User: A glycine, with no side chain at all, sits among arginines and leucines on a helical face of my target, bacterial small ribosomal subunit protein uS15. How does this minibinder meet that face?

Target: MEKARKEQLIREYATHEGDTGSPEVQVALLTERINHLNEHLKEHKKDHHSRRGLLMMVGKRRGLLNYLKEHDIERYRSLIKRLGLRK

Starting binder: SEAEKKAEIQRFKAENRPKLEALAESYRASGPPGDIEIAKLILKFAFTDDPAFFDAETLQALKLILQ

Modelled complex:
Amino acid sequence: MEKARKEQLIREYATHEGDTGSPEVQVALLTERINHLNEHLKEHKKDHHSRRGLLMMVGKRRGLLNYLKEHDIERYRSLIKRLGLRK
Amino acid sequence: SEAEKKAEIQRFKAENRPKLEALAESYRASGPPGDIEIAKLILKFAFTDDPAFFDAETLQALKLILQ
Repeated sequence: MEKARKEQLIREYATHEGDTGSPEVQVALLTERINHLNEHLKEHKKDHHSRRGLLMMVGKRRGLLNYLKEHDIERYRSLIKRLGLRK
Repeated sequence: SEAEKKAEIQRFKAENRPKLEALAESYRASGPPGDIEIAKLILKFAFTDDPAFFDAETLQALKLILQ
């Protein structure tokens, strides 16, 4: 992921000034990386290292989403809507 | 639609359950802790109705991996 794009996503999903690590920011960054890796795997279907990495990122995002859902349902619902995860 | 997406996911899971189990076993058998967590993720997808998995990108990823 390009540095400028990463900084844009951090600013967009920050929950407060200086936020670089909230669940919202982390899930947004993971979603971008998942989408890029999906496109990569369409062209490189036998890249098992990337396949393993994709599954690891999906799992991490799932964990963060479940954490947010259990601890702050309104933040969870807002994030899901903003990212288009589950309609 | 939302209903069509849910049905697609359930058909994918039902049609590919043996493949999903085999994939999970291959990761578990490889041994690294990260691969063991991947195996658990695959089995949770296959055998639970976890809402965190219901998005187009995750389904596409699993379809590509099972090809």

Model: Binder Leu41 lies over that glycine, target Gly59, while binder Tyr27, Asp35 and Ile38 gather around target Arg52. All structures and binding outcomes here are computed predictions, not measurements. The starting binder is the current lead.

User: Take aspartate in place of binder Glu2, which grazes target Arg86 and Lys87, and glutamate in place of Ile65, which rests on target Arg51 and Leu55. Is this variant a stronger binder?

Model: No, it is predicted to be weaker, with no reliable placement. Glutamate probably suits the greasy surface of target Leu55 poorly, though neither swap is tested alone.

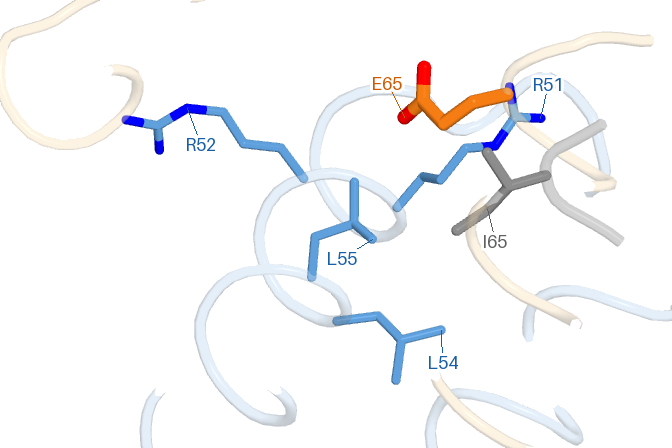
Glutamate (orange) in place of binder Ile65 (gray), near target Arg51 and Leu55 (blue). In every panel, a dashed line is a polar contact in that particular model; the discussion ignores those that don't recur across predictions.

User: Next come glutamine in place of Asp50, tryptophan in place of Asp55, leucine in place of Glu57 and threonine in place of Ala61. Binder Asp55 salt-bridges target Arg61, and binder Ala61 touches target Leu54. Is binding gained or reduced?

Model: Sharply reduced, the prediction says, and no trustworthy complex emerges. Removing the charge pair and crowding the alanine's spot could both contribute.

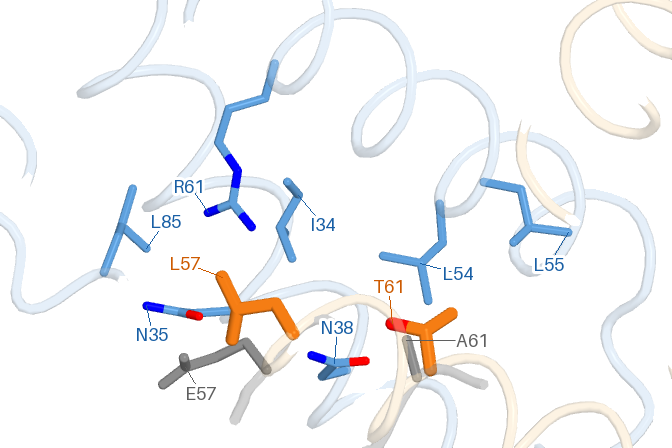
Leucine and threonine in place of binder Glu57 and Ala61, near target Asn38 and Leu54.

User: I need a binder at least as good as the current lead. Does serine in place of Ala61, with lysine in place of Leu64, clear that bar? The originals touch target Leu54 and Lys42, respectively.

Model: No, its predicted binding falls far short, and its position is uncertain. Both swaps make nonpolar contacts polar, and target Lys42 may repel the lysine.

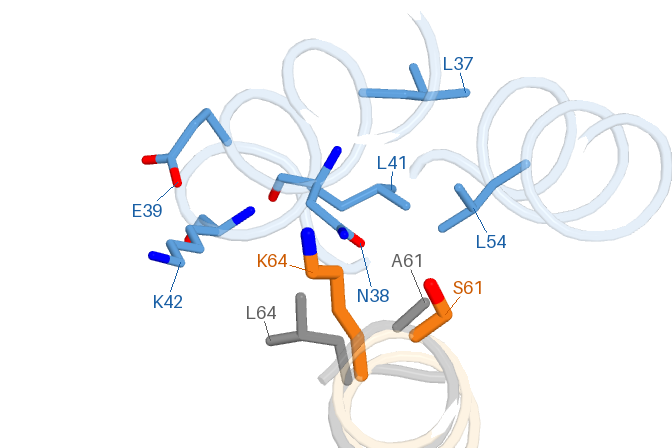
Serine and lysine in place of binder Ala61 and Leu64, near target Leu54 and Lys42.

User: Binder Ile38 nestles against target Arg52, Leu55 and Met56, and binder Phe53 against target Arg62. Would glutamate in place of Ile38 and valine in place of Phe53 mature affinity?

Model: No, they severely erode predicted affinity, leaving no dependable pose. Burying a charge against leucine and methionine is one plausible cost.

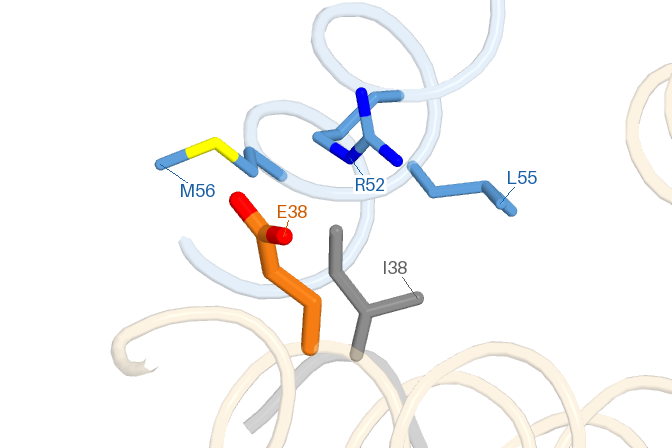
Glutamate in place of binder Ile38, near target Arg52, Leu55 and Met56.

User: Is the binder stronger with aspartate in place of Leu41, over target Gly59, and tryptophan in place of Ile65, beside target Arg51 and Leu55?

Model: No, it is modelled as weaker, without a settled placement. Aspartate may lose water with nothing to compensate, and tryptophan may be too bulky.

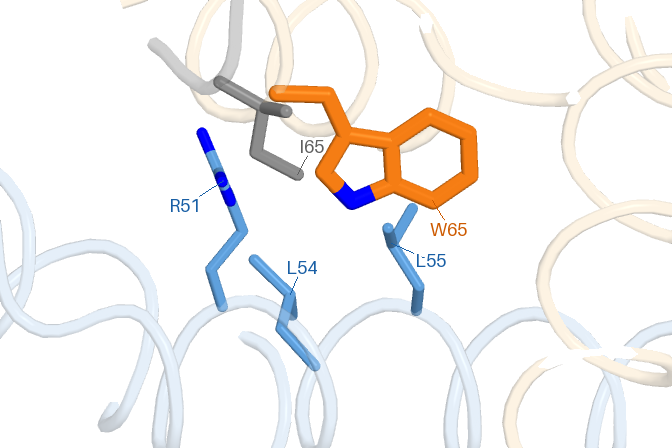
Tryptophan in place of binder Ile65, near target Arg51 and Leu55.

User: Consider glutamine in place of Phe54, which skims target Arg86, and glutamate in place of Gln60, which skims target Asn38 and Lys42. Is binding gained or reduced?

Model: Gained, by a large predicted margin, and this variant becomes the current lead. Neither new residue holds a steady target contact. Binder Glu57 now meets target Leu85 and Arg86, hydrogen-bonding to the latter's backbone, while binder Leu41, Pro51 and Asp55 lose contacts. These changes don't clearly explain the gain, though added negative charge may suit so basic a surface.

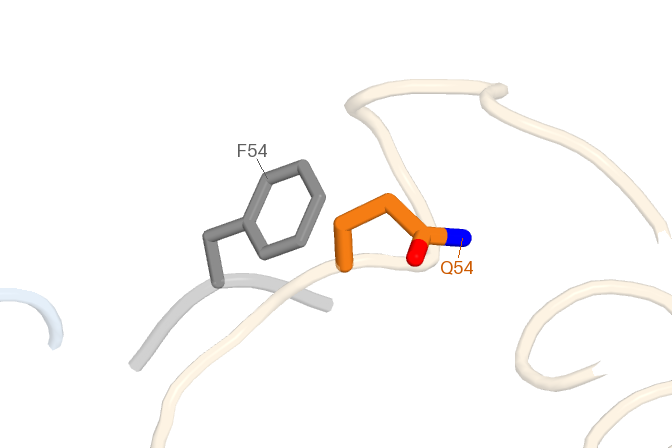
Glutamine in place of binder Phe54, with no target residue near enough to draw.

User: Now take aspartate in place of Pro32, methionine in place of Ala61, threonine in place of Leu64 and tryptophan in place of Ile65. The last three positions cover a patch including target Leu41, Leu54 and Leu55. Does this at least match the current lead?

Model: No, it falls far short in the prediction, with no credible docking. Larger side chains at binder positions 61 and 65 may push the third helix off the target.

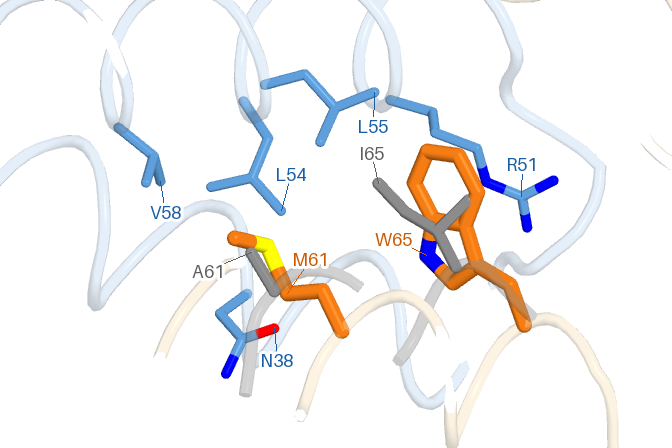
Methionine and tryptophan in place of binder Ala61 and Ile65, near target Leu54 and Leu55.

User: What about proline in place of Glu2, threonine in place of Asp35, isoleucine in place of Ala52 and tyrosine in place of Phe53? Binder Asp35 salt-bridges target Arg52, and binder Ala52 and Phe53 both contact target Arg62. Would this mature affinity?

Model: No, computed affinity drops steeply, and the pose is unresolved. Losing the salt bridge or crowding the loop could be responsible.

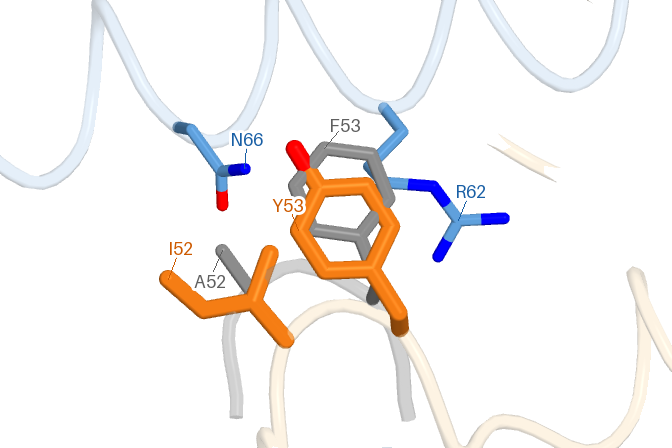
Isoleucine and tyrosine in place of binder Ala52 and Phe53, near target Arg62 and Asn66.

User: Try valine in place of Thr58, which brushes target Val58 and Arg62, and valine in place of Ile65, on target Arg51 and Leu55. Is this variant stronger?

Model: Yes, it is predicted to be stronger, and both swaps carry forward. Binder Val65 keeps the packing but loses a backbone hydrogen bond to target Arg51, and binder Val58 still makes only light contact. Binder Leu41 regains target Gly59, binder Asp55 pairs with target Arg86, and binder Ala61 reaches target Val58. Compact nonpolar side chains may let the helix seat better.

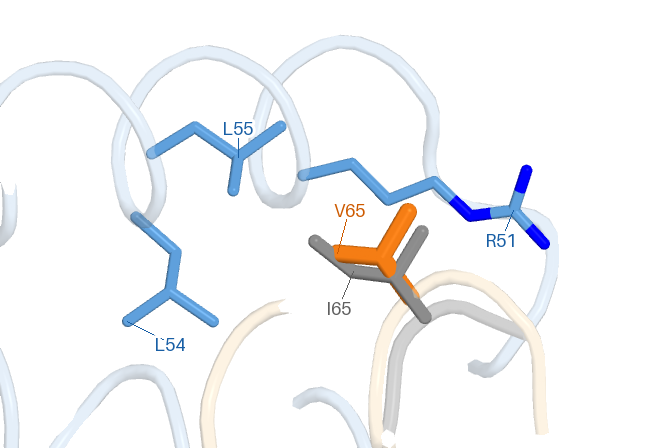
Valine in place of binder Ile65, near target Arg51 and Leu55.

User: Next are leucine in place of Tyr27, glycine in place of Asp35, phenylalanine in place of Glu57 and isoleucine in place of binder Val58. The first two positions hold target Arg52, and the third bonds to target Arg86's backbone. Is binding gained or reduced?

Model: Predicted binding is greatly reduced, with no convincing arrangement. The swaps strip away polar partners for the target, and glycine may loosen the second helix.

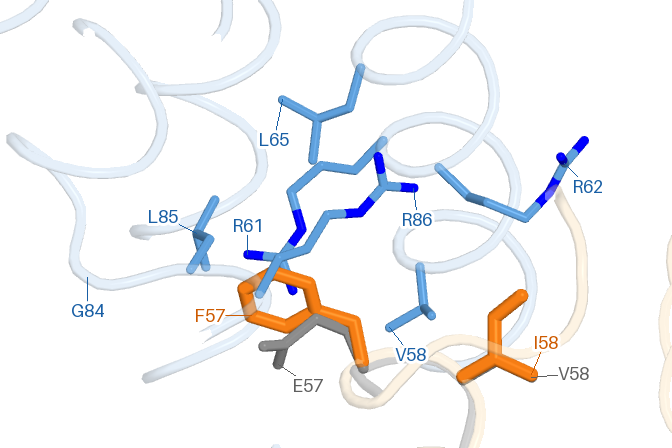
Phenylalanine and isoleucine in place of binder Glu57 and Val58, near target Arg62 and Arg86.

User: Suppose we have glycine in place of Tyr27, aspartate in place of Pro32, valine in place of Gly34 and glutamine in place of binder Val58. Only the tyrosine packs firmly, against target Arg52 and Leu55. Does this clear the current lead's bar?

Model: No, it is expected to fall far short, and its placement is unreliable. Removing the aromatic ring probably leaves a gap, although the other swaps may contribute.

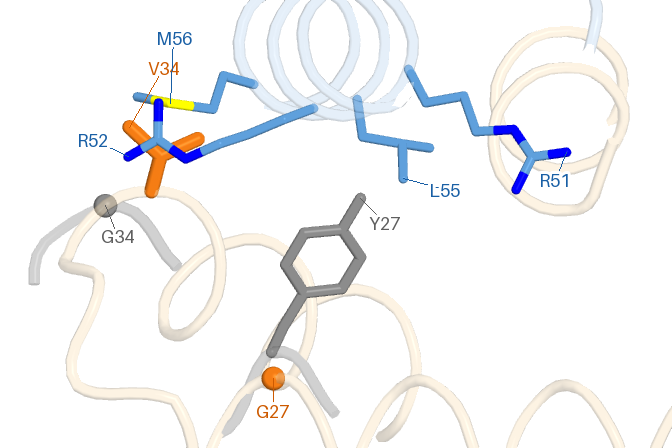
Glycine and valine in place of binder Tyr27 and Gly34, near target Arg52, Leu55 and Met56.

User: Would tryptophan in place of that same Tyr27, with valine in place of binder Leu41 over target Gly59, count as affinity-maturing?

Model: No, modelled affinity erodes badly, and no clear pose remains. The larger ring may not fit where tyrosine does, but its effect isn't isolated.

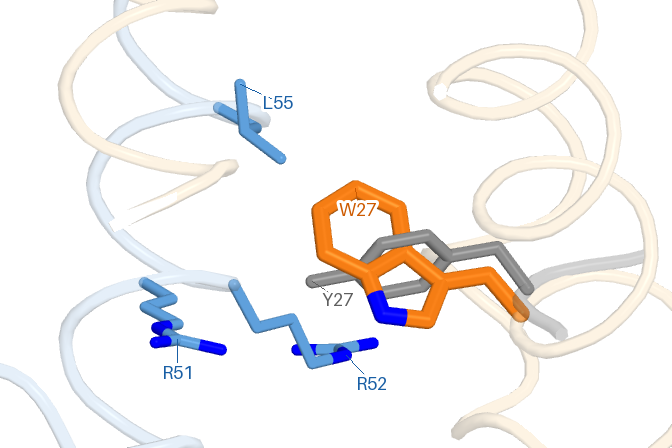
Tryptophan in place of binder Tyr27, near target Arg52 and Leu55.

User: Take valine in place of Ile38, leucine in place of Ala61, phenylalanine in place of Leu62 and isoleucine in place of Leu64. Between them, the originals cover target Leu41, Leu54, Leu55 and their neighbours. Is this a stronger binder?

Model: No, it is predicted to be far weaker and cannot be placed with confidence. Everything stays hydrophobic, so shape is the likely problem, perhaps the extra bulk at binder position 61.

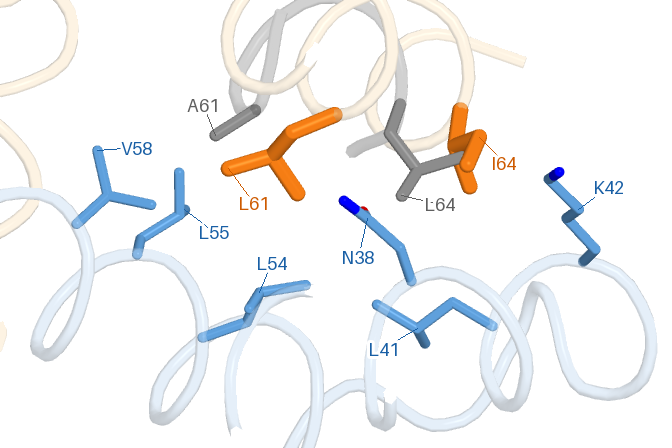
Leucine and isoleucine in place of binder Ala61 and Leu64, near target Leu41 and Leu54.

User: Binder Gly34 grazes target Arg52 and Met56, where binder Ile38 also packs. Is binding gained or reduced with isoleucine in place of Gly34 and leucine in place of Ile38?

Model: Heavily reduced in the prediction, with the docking left uncertain. This corner may lack room for an added side chain or a differently branched one.

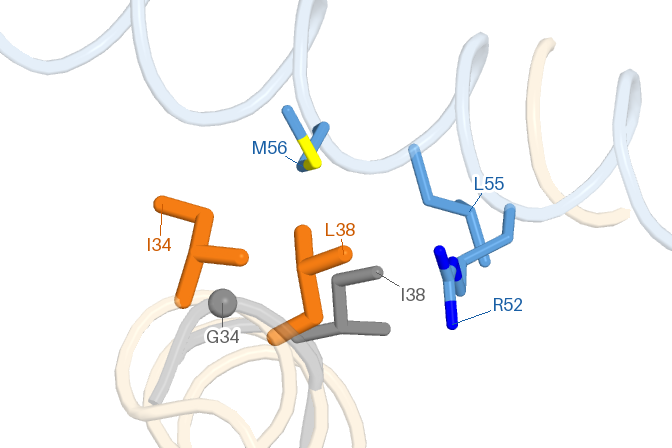
Isoleucine and leucine in place of binder Gly34 and Ile38, near target Arg52 and Met56.

User: Consider lysine in place of Ala14, asparagine in place of Ala29, aspartate in place of Ala52 and serine in place of binder Val58. Only binder Ala52 is firmly engaged, its backbone hydrogen-bonding to target Arg62 and Asn66. Is this at least as good as the current lead?

Model: No, computed binding falls far short. The binder sits differently, with its Asp52 meeting target His48 and Arg52, and its Ser58 grazing that arginine. Lost nonpolar character at binder position 58 might contribute, but the contacts don't identify a cause.

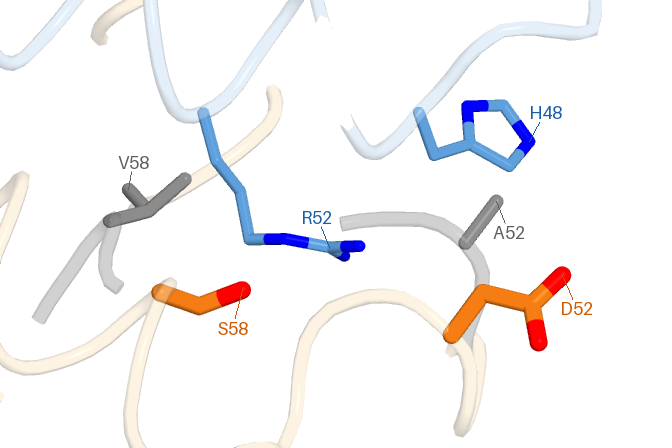
Aspartate and serine in place of binder Ala52 and Val58, near target His48 and Arg52.

User: Now take valine in place of binder Leu41, leucine in place of Phe53, glutamine in place of Glu57 and phenylalanine in place of Leu62. The originals touch target Gly59, Arg62, Arg86 and Leu55, respectively. Would this mature affinity?

Model: Yes, it matures predicted affinity and becomes the current lead. The pose shifts, and binder Gln57 lies against target Ile34 and Asn35, with hydrogen bonds to target Thr31, Asn38 and Arg61. The other swapped positions keep their partners. Binder Asp50 and Lys44 reach target Arg62, the lysine despite its like charge, while binder Ala52 loses its backbone bonds and binder Asp55 its bridge to target Arg86. The glutamine's network may help, but no single swap can take the credit.

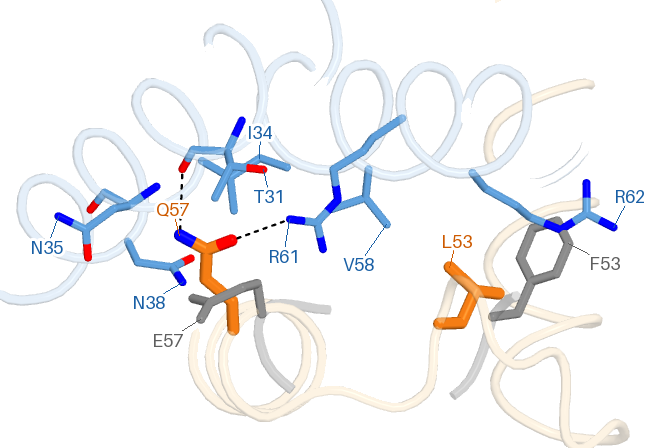
Leucine and glutamine in place of binder Phe53 and Glu57, near target Thr31, Asn38, Arg61 and Arg62.

User: Is the binder stronger with leucine in place of Val41, over target Gly59, and aspartate in place of Ala52, now against target Arg62 and Leu65?

Model: No, it is predicted to be about equivalent, so the current lead stays. Binder Leu41 adds contact with target Leu55 and Val58, and binder Asp52 salt-bridges target Lys69 and Arg86 and hydrogen-bonds to target Tyr76. However, binder Ile38 lets go of target Arg52, and binder Gln67 of target Lys45. Those losses, and the cost of pulling water off charges, may cancel the gains.

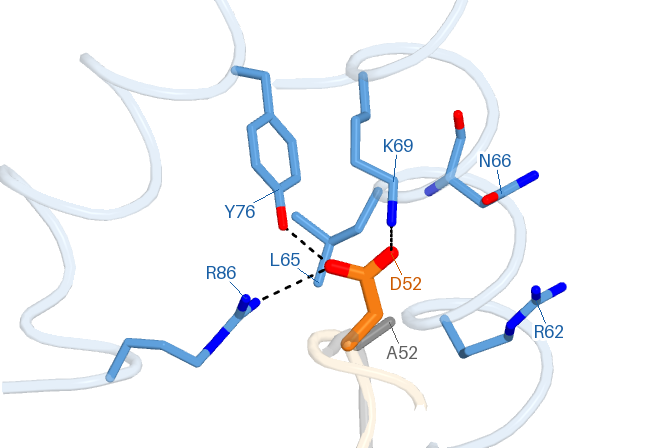
Aspartate in place of binder Ala52, near target Lys69, Tyr76 and Arg86.

User: Take serine in place of Gln57, with its hydrogen-bond network, and leucine in place of Glu60, which touches target Asn38 and salt-bridges target Lys42. Is binding gained or reduced?

Model: Neither; predicted binding is essentially unchanged, and the swaps aren't kept. Serine retains the bonds to target Asn38 and Arg61, while leucine touches target Asn38 without the salt bridge. The lost contacts may be dispensable, or the swaps may offset each other.

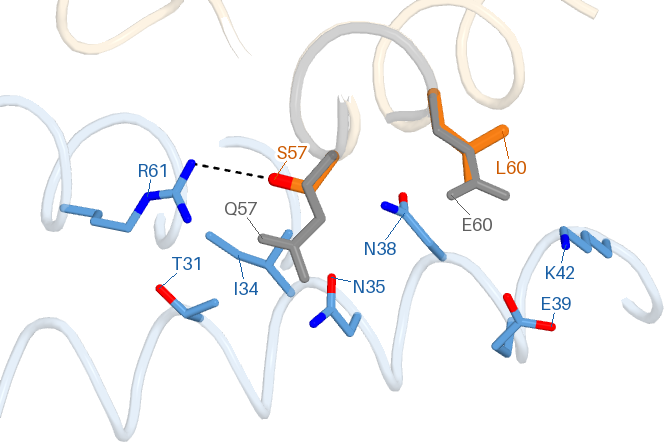
Serine and leucine in place of binder Gln57 and Glu60, near target Asn38, Lys42 and Arg61.

User: Which design comes out best overall?

Model: The binder carrying Val41, Leu53, Gln54, Gln57, Val58, Glu60, Phe62 and Val65. It is predicted to bind far better than the start, with a confidently modelled interface.

Its sequence: SEAEKKAEIQRFKAENRPKLEALAESYRASGPPGDIEIAKVILKFAFTDDPALQDAQVLEAFKLVLQ

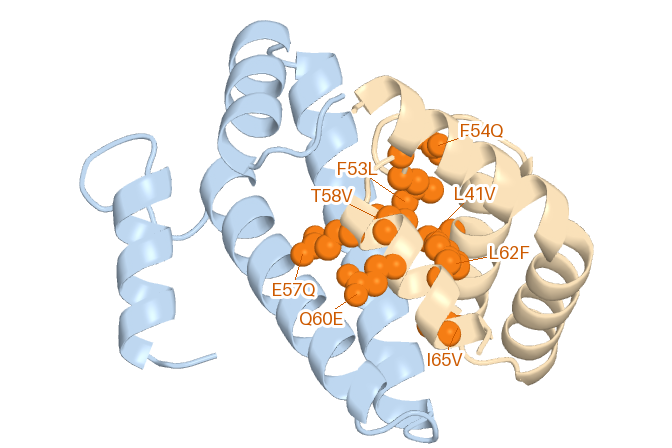
The final complex, with the target pale blue, the binder pale orange and side chains that differ from the start as orange spheres.

User: So what does this target want from a binder?

Model: The predictions favor closely fitted nonpolar packing over target Leu54, Leu55, Met56, Val58 and Gly59. On the binder, that means tyrosine at 27, isoleucine at 38, valine or leucine at 41, a small alanine at 61, leucine or phenylalanine at 62, and compact valines at 58 and 65. Binder Leu64 extends the patch to target Leu41.

Around it, they favor acidic partners for the arginines: binder Asp35, Asp50 and Asp55 pair with target Arg52, Arg62 and Arg61, respectively. Binder position 57 suits a neutral hydrogen-bonding side chain, glutamine or serine. Extra salt bridges don't necessarily improve predicted binding.

The predictions argue against charges at binder positions 38, 41, 64 and 65, added bulk at 34, 61 and 65, and replacing binder Tyr27 or Asp35. Because every variant combines swaps, each of these preferences remains an inference.